Researcher: Which surface of the target does the binder cover?

Modeller: The target is a phosphohydrolase from Pseudomonadota. The helical minibinder lies against its first helix and neighbouring loops, with a tail reaching toward later helices. All structures and outcomes here come from computation rather than measurement.

Researcher: The target is: MPDIEETKEWVGLLHAGQVDKTGAPYITHVMGVYERLCRLFPEAGIDVRLAALLHDTVEDCDISPDDLRARGYSENTIAIVEAVTIDPSDGFTYQQRMENLAATGPLAAVQVKVCDLMDNSDPVRLAKLPPERAQSLAKRYQRALEVMRKRLSRG

The starting binder is: MTLEEKIEEVMKTGHYGKALTMLYDWLKARNASAEELFEAGTEVRRNFLIEFGNKPASMVKEFH

Predicted complex (target, then binder):
């Protein structure tokens, strides 16, 4: 099973050259999600920490769940990554996806998604976008965070 | 085998994730630095955009 440092290197290669809409390297977001998970959920086990690093690889990097399995990641890590992976063809709105994850998803997936939402809603990052887009995204992420935080209070 | 030749080889897979994984393993066997890994991955992403278009390997991620 790959460890944290090997996984950081591999996802760094997978996301290399990718930027967000502000022009910042996308790996910065990936690492920000990982760092938030470690800080906010210090008792999260290795599988959850690995899933935070891997959370966009299936969505963004042409990596399948079988590819993760072949590299030696656990079924628990793979399940967390799958739970946070958006399928844009599923017919749900963004908020419906967040509500579905909060209602039925693994607790670890909710923890990863909270960290994802917090990094995406970072005021420094959003301030680099046009004000109307930043306001729209901030509202979207706050609504999603409210649903996720309610789930975290129940366990 | 040179990095350029290896990149040409992995591009033949037509699959971004598989290509990068093969390249990663090859570079790690040669004790590549983090900087060398980043530069190689950036080059492969650029080549995928040129050859296969802007699918999962897009250079710019939208905020969702």
């Amino acid at each position: 099973m790959p460890d944290i440092e090997e996984t950081k290197e591999w996802v760094g290669l997978l996301h290399a050259g990718q930027v967000d809409k502000t022009g910042a390297p996308y790996i910065t977001h990936v690492m920000g999600v990982y760092e938030r998970l470690c800080r906010l959920f210090p008792e999260a086990g290795i599988d959850v920490r690995l899933a935070a690093l891997l959370h966009d690889t299936v969505e963004d990097c042409d990596i399948s769940p079988d590819d993760l399995r072949a590299r030696g990641y656990s079924e628990n890590t793979i399940a967390i990554v799958e739970a946070v992976t958006i399928d844009p063809s599923d017919g749900f709105t963004y908020q419906q996806r967040m509500e579905n994850l909060a209602a039925t998803g693994p607790l670890a997936a909710v923890q990863v998604k909270v960290c994802d939402l917090m990094d995406n809603s970072d005021p420094v990052r959003l301030a680099k976008l046009p004000p109307e887009r930043a306001q729209s995204l901030a509202k979207r992420y706050q609504r999603a965070l409210e649903v996720m935080r309610k789930r975290l209070s129940r366990g | 085998m040179t990095l350029e030749e290896k990149i040409e080889e992995v591009m033949k897979t037509g699959h971004y994730g598989k290509a990068l994984t093969m390249l990663y393993d090859w570079l790690k066997a040669r004790n590549a630095s983090a900087e060398e890994l980043f530069e190689a991955g950036t080059e492969v992403r650029r080549n995928f955009l040129i050859e296969f278009g802007n699918k999962p390997a897009s250079m710019v991620k939208e905020f969702h």

What does L to M at binder position 37 do? This leucine, in helix 3, only grazes the target's E9 and L13.

Modeller: The mutant ranks higher and becomes the current lead. Methionine just brushes target L13, so the contacts don't explain the gain.

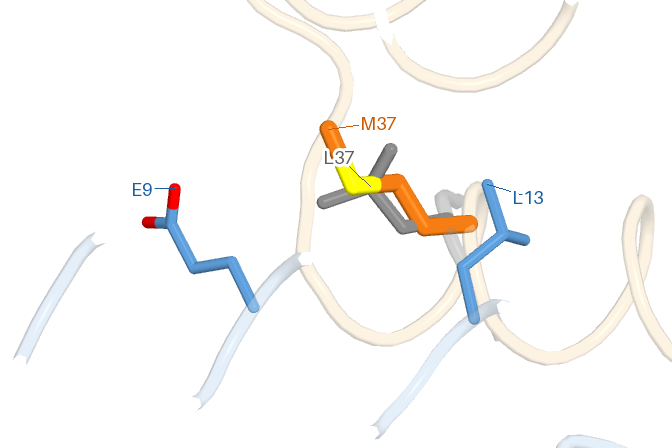
L to M at position 37 near target E9 and L13, with the old side chain gray, the new one orange and target residues blue. Dashes in these pictures mark polar contacts in a single prediction; the text counts only contacts that most of the models share.

Researcher: What about M to E at position 37, R to K at 45 and E to F at 62 together? M37 grazes target L13, R45 hydrogen-bonds to the backbone of target L14 and A16, and E62 forms a salt bridge with target K21.

Modeller: Predicted binding is far weaker, and the model finds no reliable placement for the binder. No single mutation can be blamed.

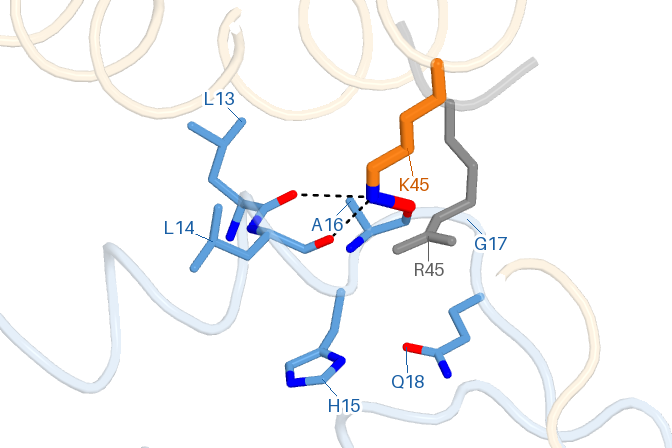
R to K at position 45, beside target L13 through Q18.

Researcher: And Y to L at position 16, in helix 2? The tyrosine rests on target C61 and hydrogen-bonds to the backbone of L14 and, through its own backbone, to D62.

Modeller: This is favored by the calculation and carried forward. Leucine keeps the bond to target D62 and lies against that residue, while binder M37 settles onto target L13. The smaller side chain may let the helices seat better.

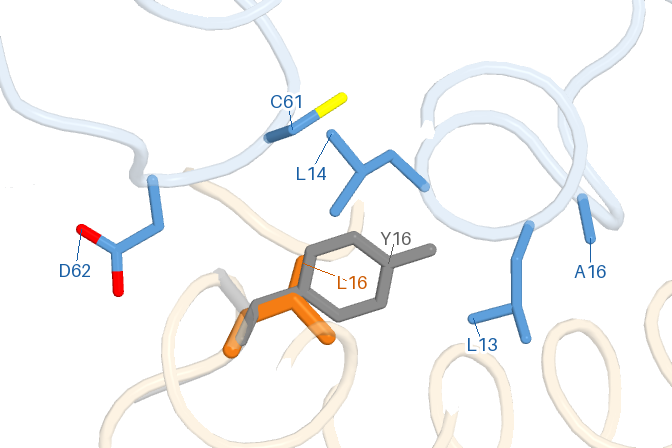
Y to L at position 16, near target L14, C61 and D62.

Researcher: In the tail, E62 pairs with target K21. What does E to D at position 62 do?

Modeller: The ranking is essentially unchanged, so the current lead stays. Aspartate still touches target K21 but pairs with R133, apparently trading one salt bridge for another.

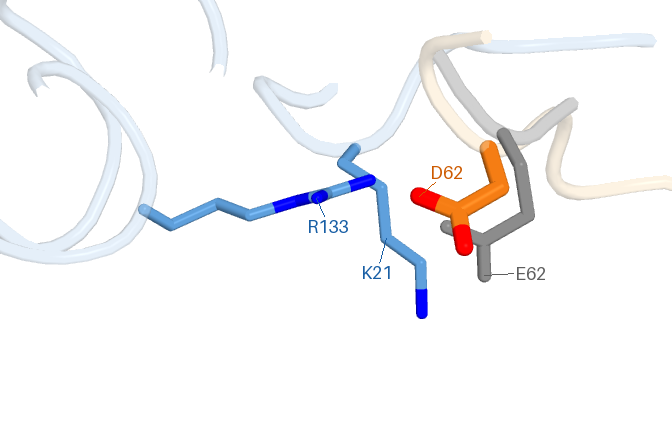
E to D at position 62, with target K21 and R133.

Researcher: How about L to Q at position 20, which sits against target L13 and L14?

Modeller: The calculation is indifferent, and leucine stays. Glutamine covers both target leucines and hydrogen-bonds to the L13 backbone, perhaps offsetting the cost of burying a polar group.

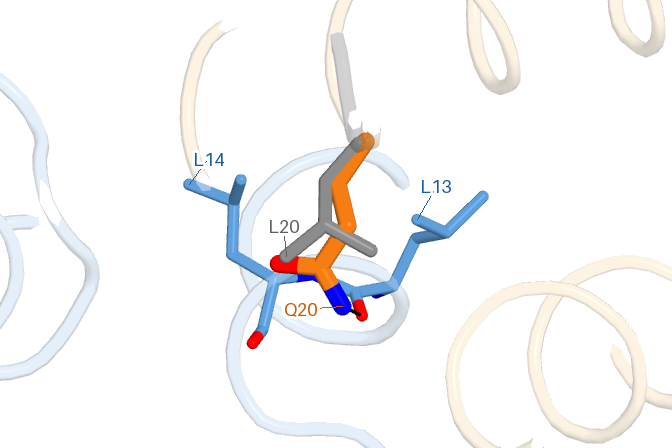
L to Q at position 20, with target L13 and L14.

Researcher: Consider G to A at position 17, S to L at 58 and K to Y at 61. The backbones of G17 and S58 bond to target C61 and Q18, respectively, and K61 forms salt bridges with target E59 and D60.

Modeller: That mutant is inferior by the score. A17 touches target I63 but loses the C61 bond, L58 loses the Q18 bond, and Y61 gains hydrogen bonds but no salt bridges. Removing a positive charge beside acidic residues may hurt, though the three effects can't be separated.

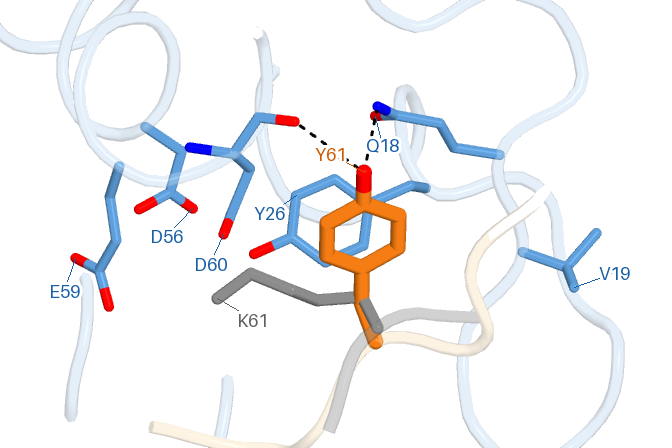
K to Y at position 61, near target Q18, Y26, E59 and D60.

Researcher: What of H to N at position 15, a loop residue that hardly reaches target D62?

Modeller: It ranks about level and is not kept. Asparagine hydrogen-bonds to target D62, but binder L16 loses its bond there, so the two may cancel.

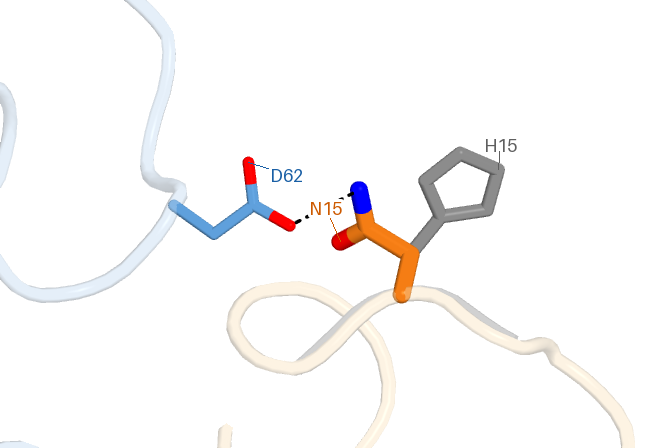
H to N at position 15, with target D62.

Researcher: F63 nestles among target D20, K21, T22, N120, R125, L129 and L137. What happens with F to M at position 63?

Modeller: Predicted binding hardly moves, and phenylalanine stays. Methionine holds only target L137, so the contacts don't account for this tolerance.

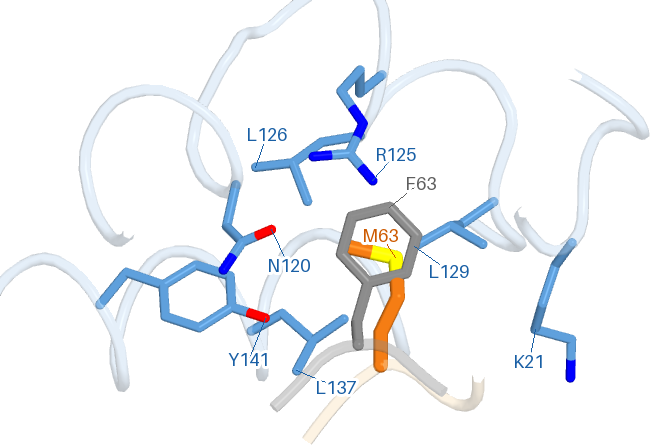
F to M at position 63, among target K21, R125, L129 and L137.

Researcher: Take N to S at position 54, P to S at 56 and K to R at 61. N54 has no lasting contact, P56 touches target D62, and K61 pairs with target E59 and D60.

Modeller: The mutant is comparable by the score, leaving the current lead in place. The serines engage the target much as their predecessors do. Arginine keeps both salt bridges and adds one to target D56, so preserving the charge may be enough.

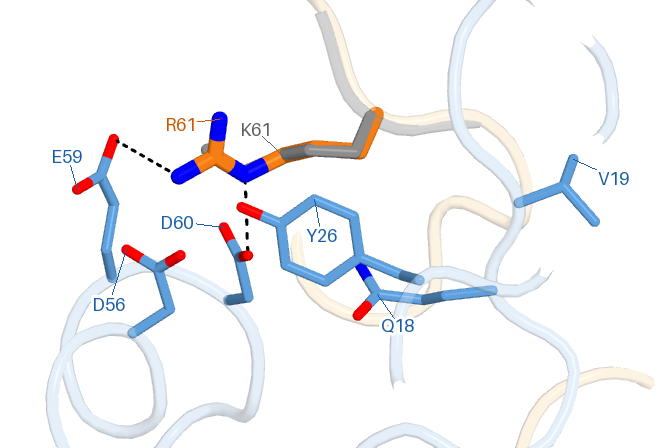
K to R at position 61, near target Y26, D56, E59 and D60.

Researcher: What about L to A at position 20, L to I at 27 and R to G at 45? L20 covers target L13 and L14, L27 skims L13, and R45 bonds to the backbone of L14 and A16.

Modeller: The set is computed to be strongly unfavorable. A20 still touches both target leucines, I27 makes no lasting contact, and G45 only grazes target A16 and G17. Losing arginine's hydrogen bonds is a plausible cause, but this mutant doesn't isolate it.

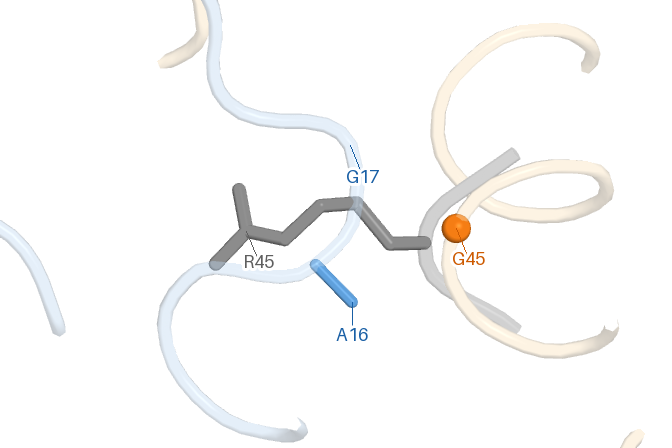
R to G at position 45, near target A16 and G17, with the old binder overlaid on the new pose.

Researcher: And R to I at position 45 alone? Besides those backbone bonds, the arginine leans on target Q18.

Modeller: It ranks far lower. Isoleucine touches target A16 but cannot donate side-chain hydrogen bonds, and binder G17 and T42 lose their bonds too. Arginine probably anchors this region by reaching the exposed carbonyls where the target's helix ends.

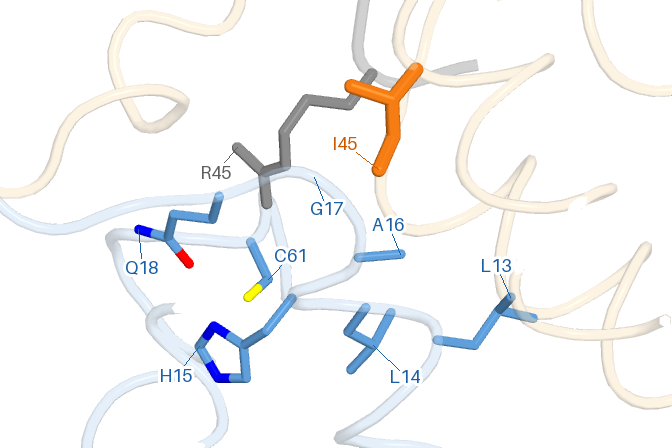
R to I at position 45, beside target L14, A16 and Q18.

Researcher: Suppose we combine H to N at position 15, E to D at 62 and H to P at 64. H15 skims target D62, E62 pairs with target K21, and the H64 backbone bonds to target Y94 and Y141.

Modeller: Predicted binding is stronger, and all three enter the current lead. N15 bonds to target D62, binder D62 pairs with target R133, and the P64 backbone bonds to target R140 and Y141. The first two mutations are neutral individually, which suggests that proline helps by stiffening the tail, but it is never tested alone and the combination may matter.

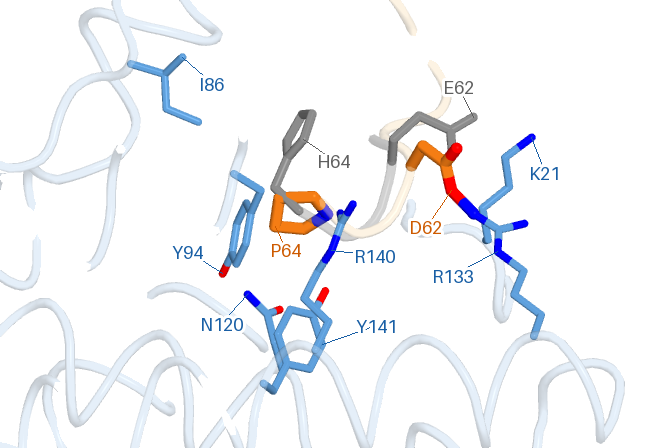
H to P at position 64 and E to D at 62, with target K21, R133, R140 and Y141.

Researcher: T21 hydrogen-bonds to target W10 and touches R71. How does T to M at position 21 fare?

Modeller: The calculation disfavors it. Methionine reaches target W10, I63 and D67 but loses the hydrogen bond, and binder L16 and G17 let go of target C61. The longer side chain may nudge helix 2 out of place.

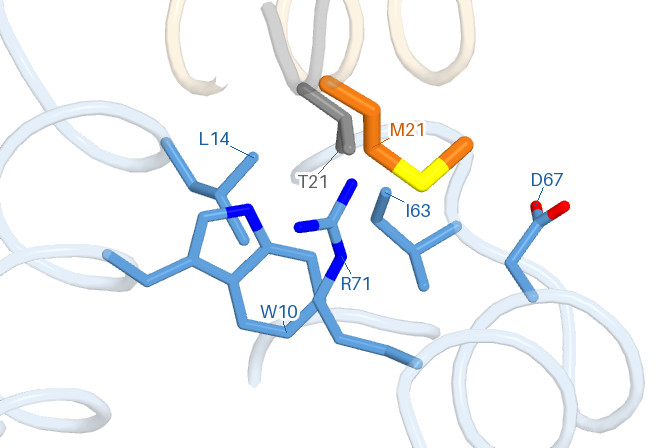
T to M at position 21, near target W10, I63, D67 and R71.

Researcher: And Y to R at position 24? The tyrosine bonds to target E9 and lies over W10 and L13.

Modeller: This mutant ranks lower. Arginine forms salt bridges with target E6 and E9 but approaches the positive R71, and binder L20 and M37 lose touch with target L13. Repulsion and looser packing probably outweigh the new pairs.

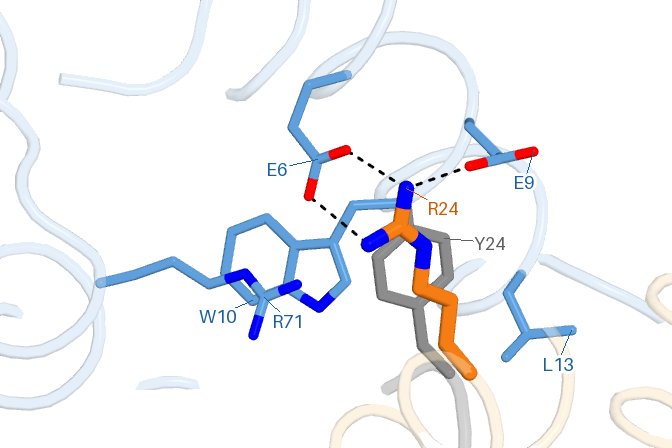
Y to R at position 24, with target E6, E9, W10, L13 and R71.

Researcher: K61 now pairs with target D56, E59 and D60. What does K to R at position 61 do by itself?

Modeller: It makes no real difference to the score, so lysine stays. Arginine keeps the same salt bridges, suggesting that either positive side chain serves.

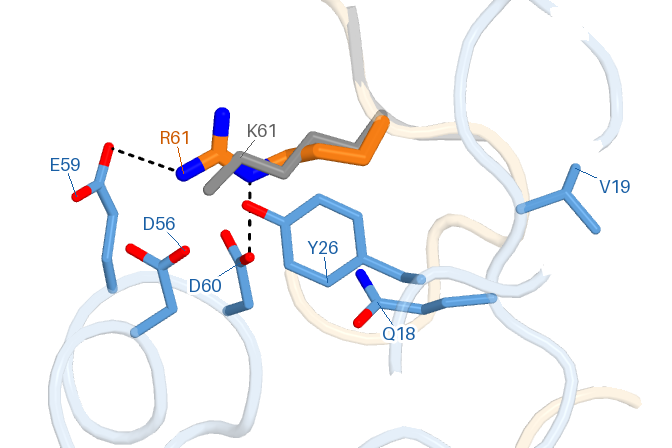
K to R at position 61, facing target D56, E59 and D60.

Researcher: What about N to Y at position 15, where asparagine bonds to target D62?

Modeller: Predicted binding is much the same, and asparagine stays. Tyrosine only brushes target D62, while binder L16 regains its bond there, possibly compensating.

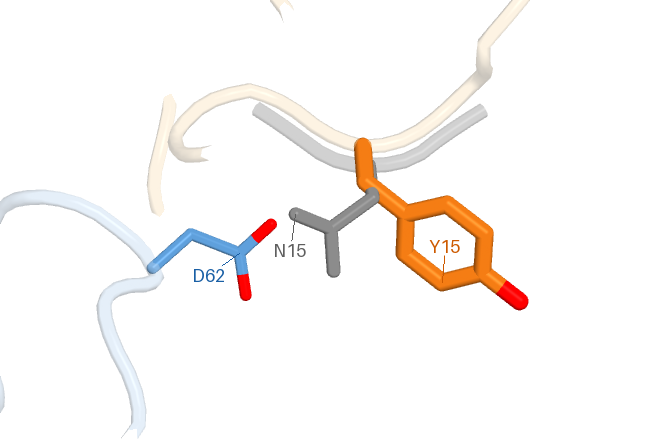
N to Y at position 15, with target D62.

Researcher: Which design comes out best overall?

Modeller: The one carrying N15, L16, M37, D62 and P64, which ranks far higher than the start and has a confidently predicted interface: MTLEEKIEEVMKTGNLGKALTMLYDWLKARNASAEEMFEAGTEVRRNFLIEFGNKPASMVKDFP

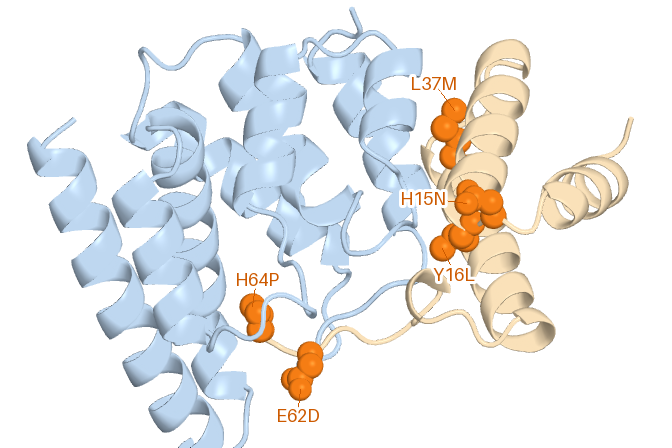
The final complex, with the target pale blue, the binder pale orange and the side chains that differ from the start as orange spheres.

Researcher: So what does this target want from a binder?

Modeller: The predictions most clearly favor arginine at binder position 45, bonding to the backbone around target L14 and A16. Along the target's first helix they favor small, polar T21 against W10, aromatic Y24 over W10 and L13, and methionine at 37, with leucine at 16 beside target C61.

In the tail, the favored designs bond backbone to backbone with target V19, present lysine or arginine at 61 to the acidic D56, E59 and D60, and end in proline together with N15 and D62. Positions 15, 20 and 63 tolerate the single substitutions tried.

The calculations argue against giving up R45, placing a long side chain at 21, or putting a positive charge at 24 near target R71. Extra contacts alone do not ensure stronger predicted binding, particularly when neighbouring ones are lost.